Student: How does a binder grip a site where aromatic rings sit among charged side chains? The rings favor nonpolar cover, while the charges need water or polar partners. The target is the N-terminal SAM-like domain of a Thiothrix phage integrase, and the binder is a nanobody.

Target: MNIKSLLERSVPGAKSTLNAHLKRATQLAQAIHAHYPCKTPYQWQAKHLRWYLETQTSSLANATRYDYWRTCRAVADALGKWPDWEPHLRGDWNHHPTRGLGGRPPKLTNRQKKH

Starting nanobody: QVQLQESGGGLVQAGGSLRLSCAASGNIRSIDLAGWYRQAPGKERELVASINSDGNTNYADSVKGRFTISRDNAKNTVYLQMNSLKPEDTAVYYCAANVELAGVTSRSDGPYRTYWGQGTQVTVSS

Predicted complex (target, then binder):
Amino acid sequence: MNIKSLLERSVPGAKSTLNAHLKRATQLAQAIHAHYPCKTPYQWQAKHLRWYLETQTSSLANATRYDYWRTCRAVADALGKWPDWEPHLRGDWNHHPTRGLGGRPPKLTNRQKKH
Amino acid sequence: QVQLQESGGGLVQAGGSLRLSCAASGNIRSIDLAGWYRQAPGKERELVASINSDGNTNYADSVKGRFTISRDNAKNTVYLQMNSLKPEDTAVYYCAANVELAGVTSRSDGPYRTYWGQGTQVTVSS
């Protein structure tokens, strides 16, 4: 079962939201395969997703890192692992800088990471 | 806590060689995935090479055949041998290691955490 089939089968929601998750999840799968040679998402552990958040998103805007964390949740939910993995996936990426607005990261953070 | 200390950077002529070292110290049970990243002025940080606990390696296309990553688990040290250096290899090189922490239980952090070194400058003159 590849990552696309897993998410399409398991995650309900609006098609545009699913497609955004599929794009990011494909990037997760490619990176994990290249670095840990895990062939399928069923071989993943929380550490693989945490590693991705820590190293592959470190130069991205906070809102984008939050989007990757939401994709990690969608994958973990699809695998039935979210309750076990959630404590290991907490970090600078799993909340908005502005509470409850569902909004953008602070612009200063983007300008500070402009490279 | 864990600290990564890079060494071995410097100035070298094109065609030359350098060997970078990254020594990890602190509360370490094991090093899982480790790697070297680089950032040149005005560019995004990019992967150079990585090595996992089984010895599997991954290289950026721009360095394949010229750079070799290796590790010494007894010393908690990761190496990058850089041969046939080019001016475009000029950058700050950062070590990163995904570390299994010894004796620590934290719901927010888990048993694995990535640490970064402070960087070492590599300058390749033409």

Tutor: The site is mostly helical, with the target's aromatic H35, Y36 and W51 alongside its charged K47, R50 and E54. Numbering runs sequentially along each chain, without an antibody scheme. Every structure and binding outcome here is computed, not measured. Each round mutates the template, meaning the best design so far.

Student: The first round makes N58Y and G110H in the binder. N58, in CDR2, rests against target A34 and hydrogen-bonds to target H35, while G110, in CDR3, grazes target H88. What happens?

Tutor: Predicted binding is much weaker, and the template stays. The variant has no reliable placement on the target. Tyrosine may sacrifice the hydrogen bond, or histidine may crowd a loop that needs glycine's flexibility.

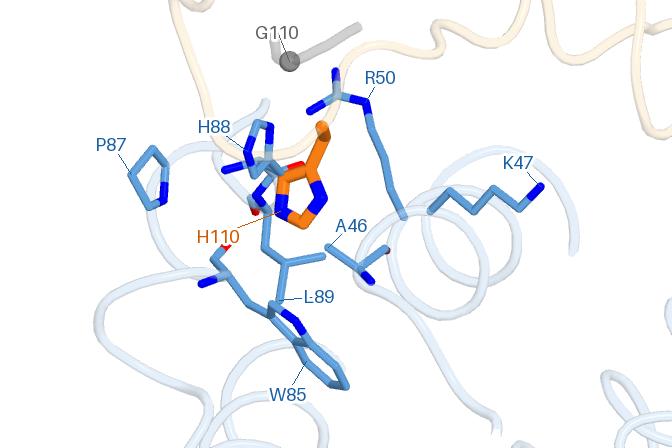
G110H is overlaid on the template's pose near target K47, R50 and H88, with the old residue gray, the new orange and the target's residues blue. Only one of the repeated predictions is pictured each time, with dashes for its possible hydrogen bonds; the text follows the consensus of the predictions, so the two can differ.

Student: What about S108A with R113Y, both in CDR3? S108 brushes target P87 and R90, and R113 sits near another positive charge, target R50.

Tutor: The pair is predicted to diminish binding greatly and is dropped. Removing a repulsion sounds helpful, and without a dependable pose the contacts cannot explain the loss.

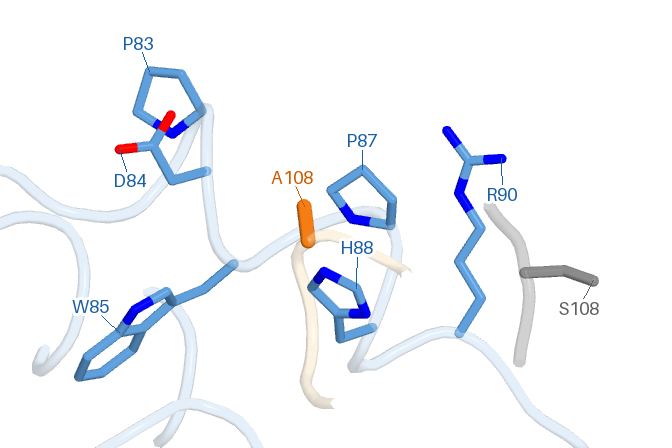
S108A is overlaid on the template's pose near target P87 and R90.

Student: Next come L33R and S50K. L33, in CDR1, lies against target H35, Y36 and W51, and S50, in CDR2, hydrogen-bonds to that same histidine.

Tutor: Predicted binding is far weaker, with no trustworthy pose, so neither is kept. Both mutations bring long, positive side chains to the aromatic patch, where burying charge is probably costly.

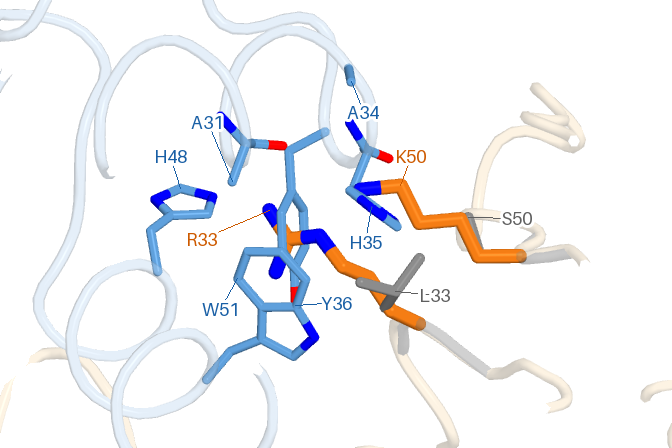
L33R and S50K are overlaid on the template's pose beside target H35, Y36 and W51.

Student: And S108D with P111D? In CDR3, S108 skims target P87 and R90, and P111 skims target H88.

Tutor: These are predicted to diminish binding sharply, leaving the template unchanged. The new contacts are uncertain. Losing proline may loosen the loop, and the added acids may repel each other.

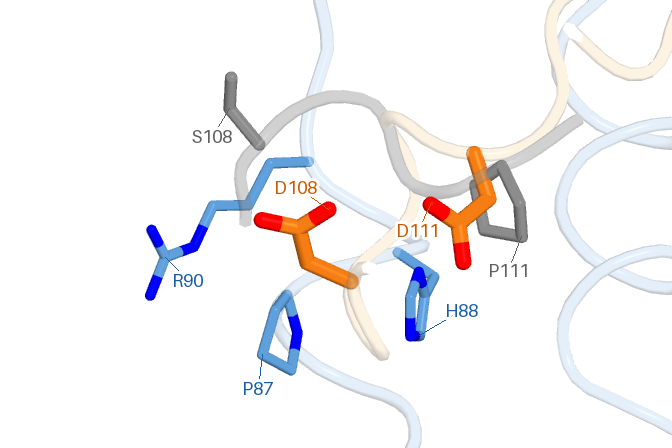
S108D and P111D are overlaid on the template's pose near target P87, H88 and R90.

Student: Another round pairs S108P, at that lightly touching serine, with Y112D. Y112, also in CDR3, leans on target K47.

Tutor: Much weaker binding is predicted, and both are discarded. Aspartate could in principle pair with lysine, but no credible pose supports that. The ring's broad surface may matter more, or proline may distort the loop.

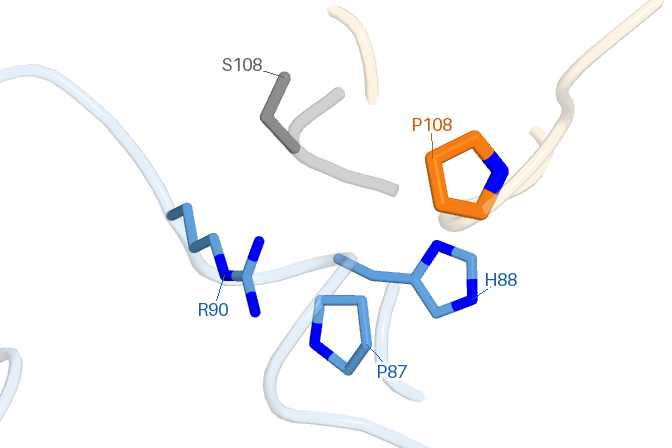
S108P is overlaid on the template's pose near target P87, H88 and R90.

Student: How do N58G and S108Q fare? N58 contacts target A34 and H35, while S108 just reaches target P87 and R90.

Tutor: Predicted binding is far weaker, the placement is unresolved, and the template stands. Glycine removes the side chain that meets the target helix, a plausible cost, though glutamine could also contribute.

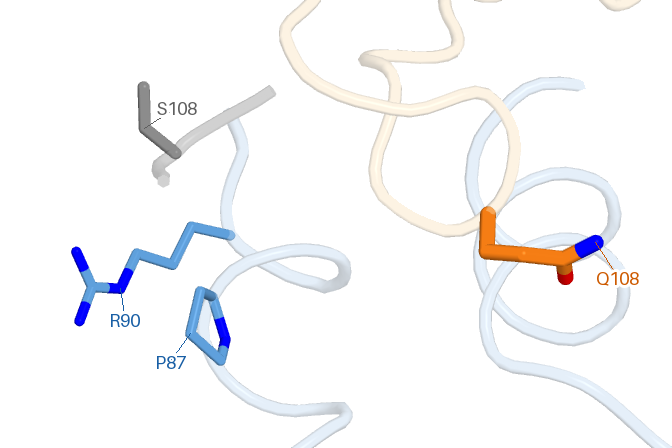
S108Q is overlaid on the template's pose near target P87 and R90.

Student: Then L33V with N52L? L33 covers the target's aromatic patch, and N52, in CDR2, lightly touches target H35, Y36 and P37.

Tutor: Together they are predicted to diminish binding greatly, so neither carries forward. No reliable pose emerges. Valine is nonpolar but may be too short to span the rings, while leucine removes a polar group beside them.

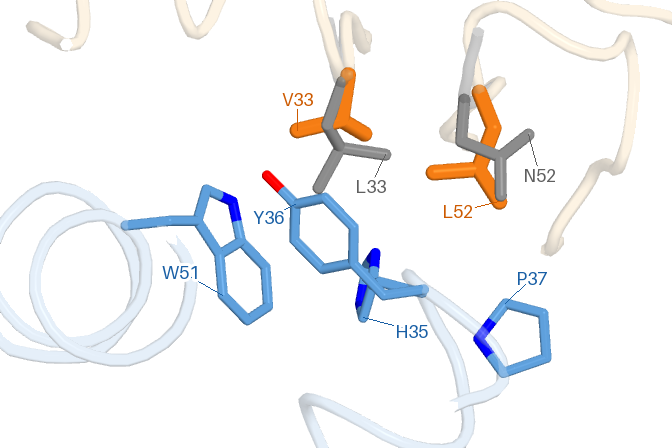
L33V and N52L are overlaid on the template's pose by target H35, Y36, P37 and W51.

Student: What of D32E and Y112W? D32, in CDR1, lies against target Y36 and K47, hydrogen-bonding to the tyrosine and forming a salt bridge with the lysine. Binder Y112 touches that lysine too.

Tutor: Predicted binding is much weaker, with uncertain geometry, and the template holds. Both mutations keep the chemical class but add size, so the fit around target K47 may be tight.

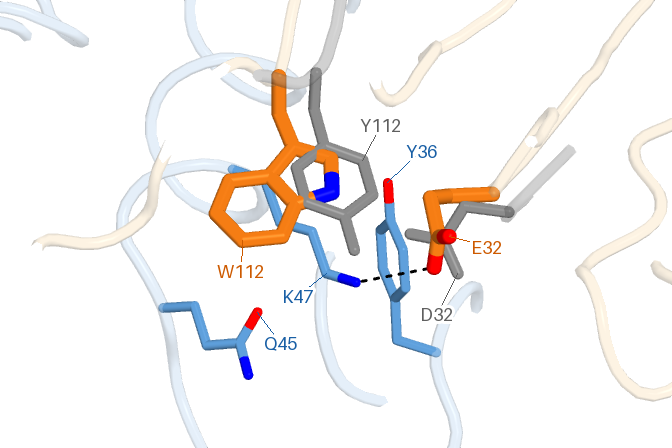
Y112W and D32E are shown with target Y36, Q45 and K47.

Student: Now L33W and G110N. L33 meets target H35, Y36 and W51, and G110 is at the fringe of target H88.

Tutor: This pair is predicted to diminish binding steeply and is set aside. Lacking a dependable pose, I can only infer that tryptophan overfills leucine's space or that the loop needs its glycine.

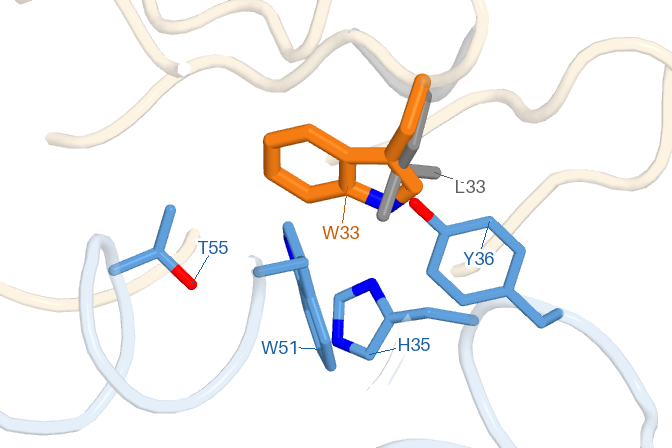
L33W is overlaid on the template's pose among target H35, Y36, W51 and T55.

Student: What if that leucine on the aromatic patch changes through L33D, together with N56S? N56, in CDR2, rests on target P37.

Tutor: Far weaker binding is predicted, and neither stays. The variant cannot be placed with confidence. Aspartate probably pays heavily for shedding water against the rings, and serine may fall short of the proline.

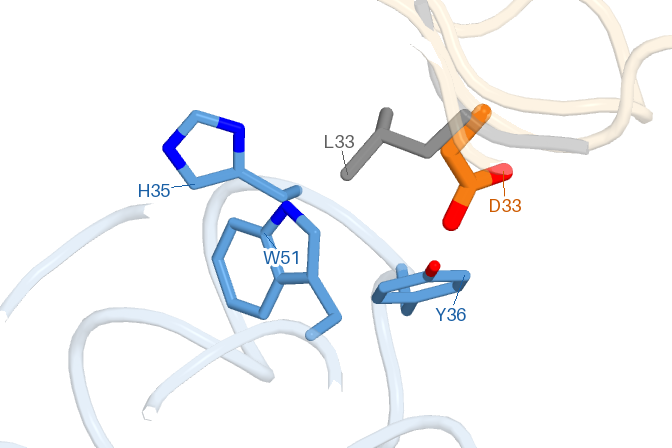
L33D is overlaid on the template's pose facing target H35, Y36 and W51.

Student: Next are N98F and T114H, in CDR3. N98 hydrogen-bonds to target Y36. T114 sits against target E54 and T55, bonding to E54 through both backbone and side chain.

Tutor: Predicted binding is stronger, and this becomes the template. F98 nestles against target K47, R50 and W51. H114 keeps the packing and backbone bond but loses the side-chain bond. The pose shifts, and binder Y37, S50 and W116 lose their respective contacts with target Q56, H35 and T55. Phenylalanine plausibly compensates by covering the tryptophan and the hydrocarbon stems of the charged residues, though this round does not separate the mutations.

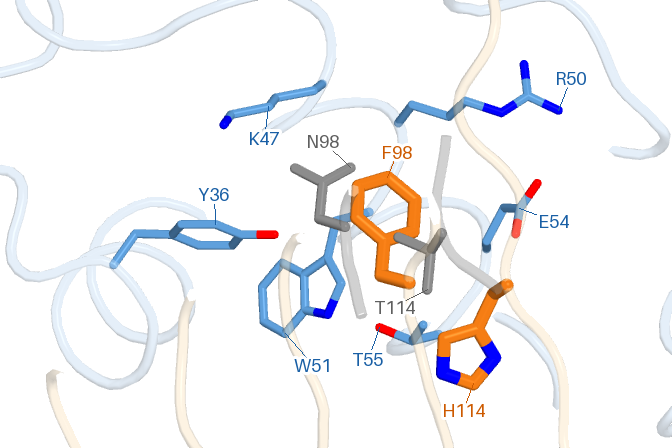
T114H and N98F are shown with target Y36, K47, R50, W51, E54 and T55.

Student: On that template, what do L33V and Y112N do? L33 still covers the aromatic patch. Y112 touches target K47 and now has a backbone hydrogen bond with target R50.

Tutor: They are predicted to diminish binding greatly and are dropped. No pose is convincing, but both side chains shrink, probably giving up packing. Valine has again come with another mutation, so its own cost is unknown.

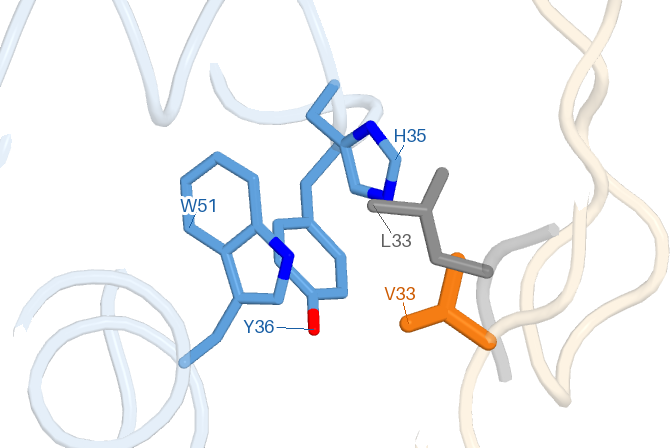
L33V is shown with target H35, Y36 and W51.

Student: And S108F with H114R? S108 grazes target P87, while H114 lies along target E54 and T55, with a backbone bond to the glutamate.

Tutor: Predicted binding is much weaker, the pose is unreliable, and the template remains. Arginine near glutamate looks attractive, but it may be too long here, or phenylalanine may disturb the loop.

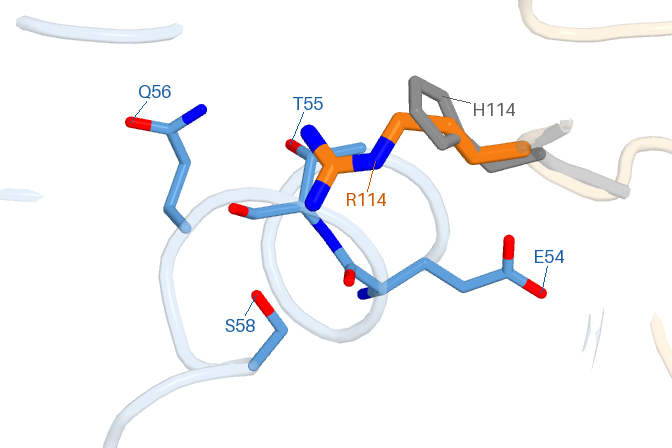
H114R is overlaid on the template's pose near target E54, T55 and Q56.

Student: What about A102K and G110D, in CDR3? A102 has no consistent target contact, and G110 only brushes target H88.

Tutor: Predicted binding is far weaker, so neither is adopted. Yet D110 forms a salt bridge with target R50 and a hydrogen bond with target H88, fitting against both. K102 finds no lasting partner, and binder N56 loses its packing against target P37. These contacts do not readily explain so large a loss. Dehydrating the aspartate or straining the loop might outweigh the new bonds.

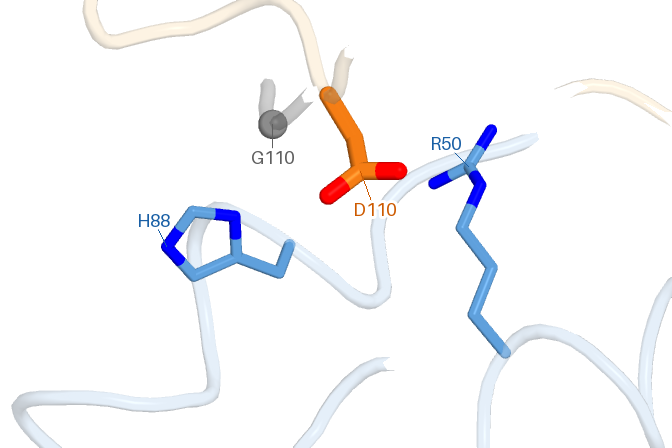
G110D is shown with target R50 and H88.

Student: Then come N56S and R113G. N56 rests on target P37, and R113 is near the like-charged target R50.

Tutor: The pair is predicted to diminish binding, though less severely, and is not kept. S56 only skims target P37, and G113 only skims target E54. As the pose shifts, binder N52 meets target Y36 and binder G110 gains a backbone bond to target H88, but binder H114 stops packing against target E54. Lost packing or a floppier loop may outweigh any relief from repulsion.

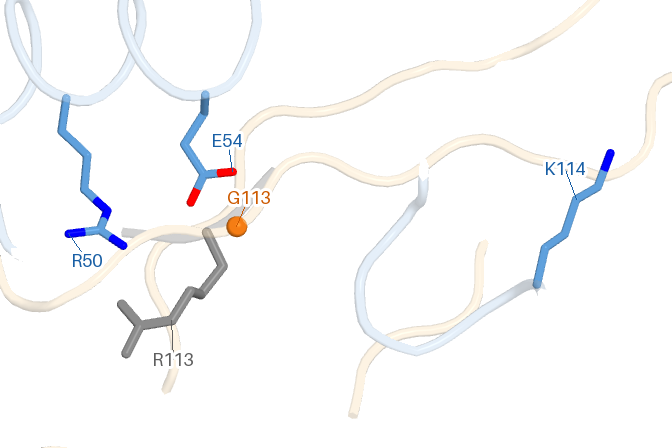
R113G is shown with target R50, E54 and K114.

Student: How about L33D with H114T? L33 contacts the target's aromatic patch, and H114 contacts target E54 and T55.

Tutor: Much weaker binding is predicted, with no dependable pose, and the template is unchanged. Charge against the rings is the likelier cause, since threonine already fits position 114 in the starting design.

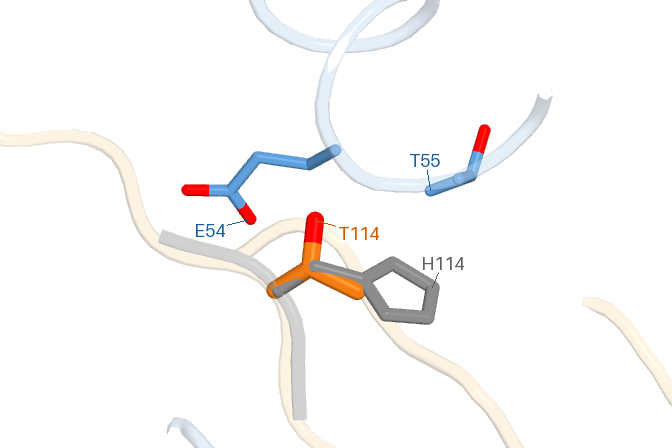
H114T is overlaid on the template's pose beside target E54 and T55.

Student: And I28L with H114T? I28, in CDR1, makes no stable target contact. H114 lies against target E54 and T55, with its backbone bond to E54.

Tutor: These are predicted to boost binding, and both enter the template. The pose shifts, and T114 regains the side-chain hydrogen bond to target E54 while keeping the other contacts. L28 still has no steady partner. The restored hydroxyl is the likely reason, although an indirect effect of leucine cannot be excluded.

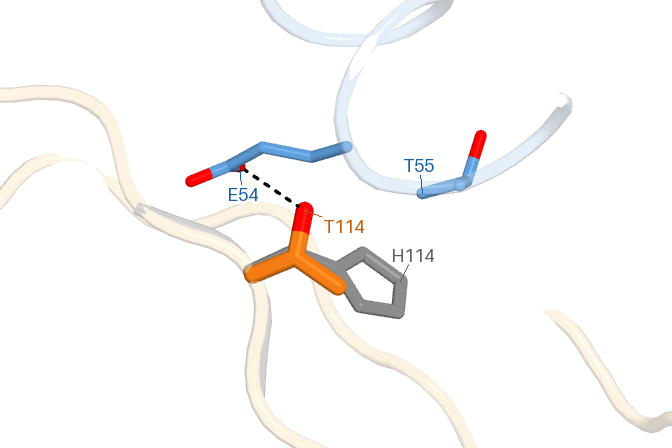
H114T is shown with target E54 and T55.

Student: Which design is best overall?

Tutor: That one, with a confidently modelled interface and predicted binding far stronger than at the start. Because position 114 returns to threonine, it differs from the starting nanobody only by I28L and N98F.

Final nanobody: QVQLQESGGGLVQAGGSLRLSCAASGNLRSIDLAGWYRQAPGKERELVASINSDGNTNYADSVKGRFTISRDNAKNTVYLQMNSLKPEDTAVYYCAAFVELAGVTSRSDGPYRTYWGQGTQVTVSS

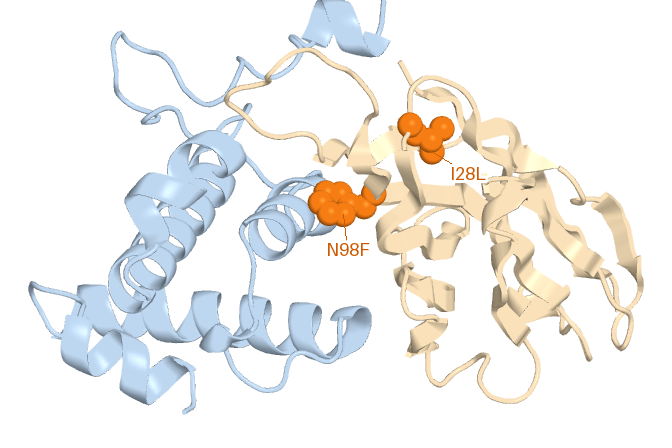
The final complex shows the target in pale blue and the binder in pale orange, with the side chains changed by I28L and N98F as orange spheres.

Student: So what does this target want from a binder?

Tutor: The predictions favor well-fitted nonpolar cover at the center: binder L33 across target H35, Y36 and W51, and binder F98 against target K47 and W51. Around it, they favor a short acid, D32, bonding to target Y36 and K47, an aromatic Y112 along that lysine, and a small hydroxyl side chain, T114, bonding to target E54. Binder L47, N52, N56 and N58 hold the target stretch from A34 to P37, and binder R113 lies against target R50 despite their like charges.

They disfavor charging or resizing binder position 33, replacing Y112, and altering the loop around S108 and G110, even where a new salt bridge is on offer. Because the mutations come in pairs, these warnings rest on recurring patterns rather than on any single substitution.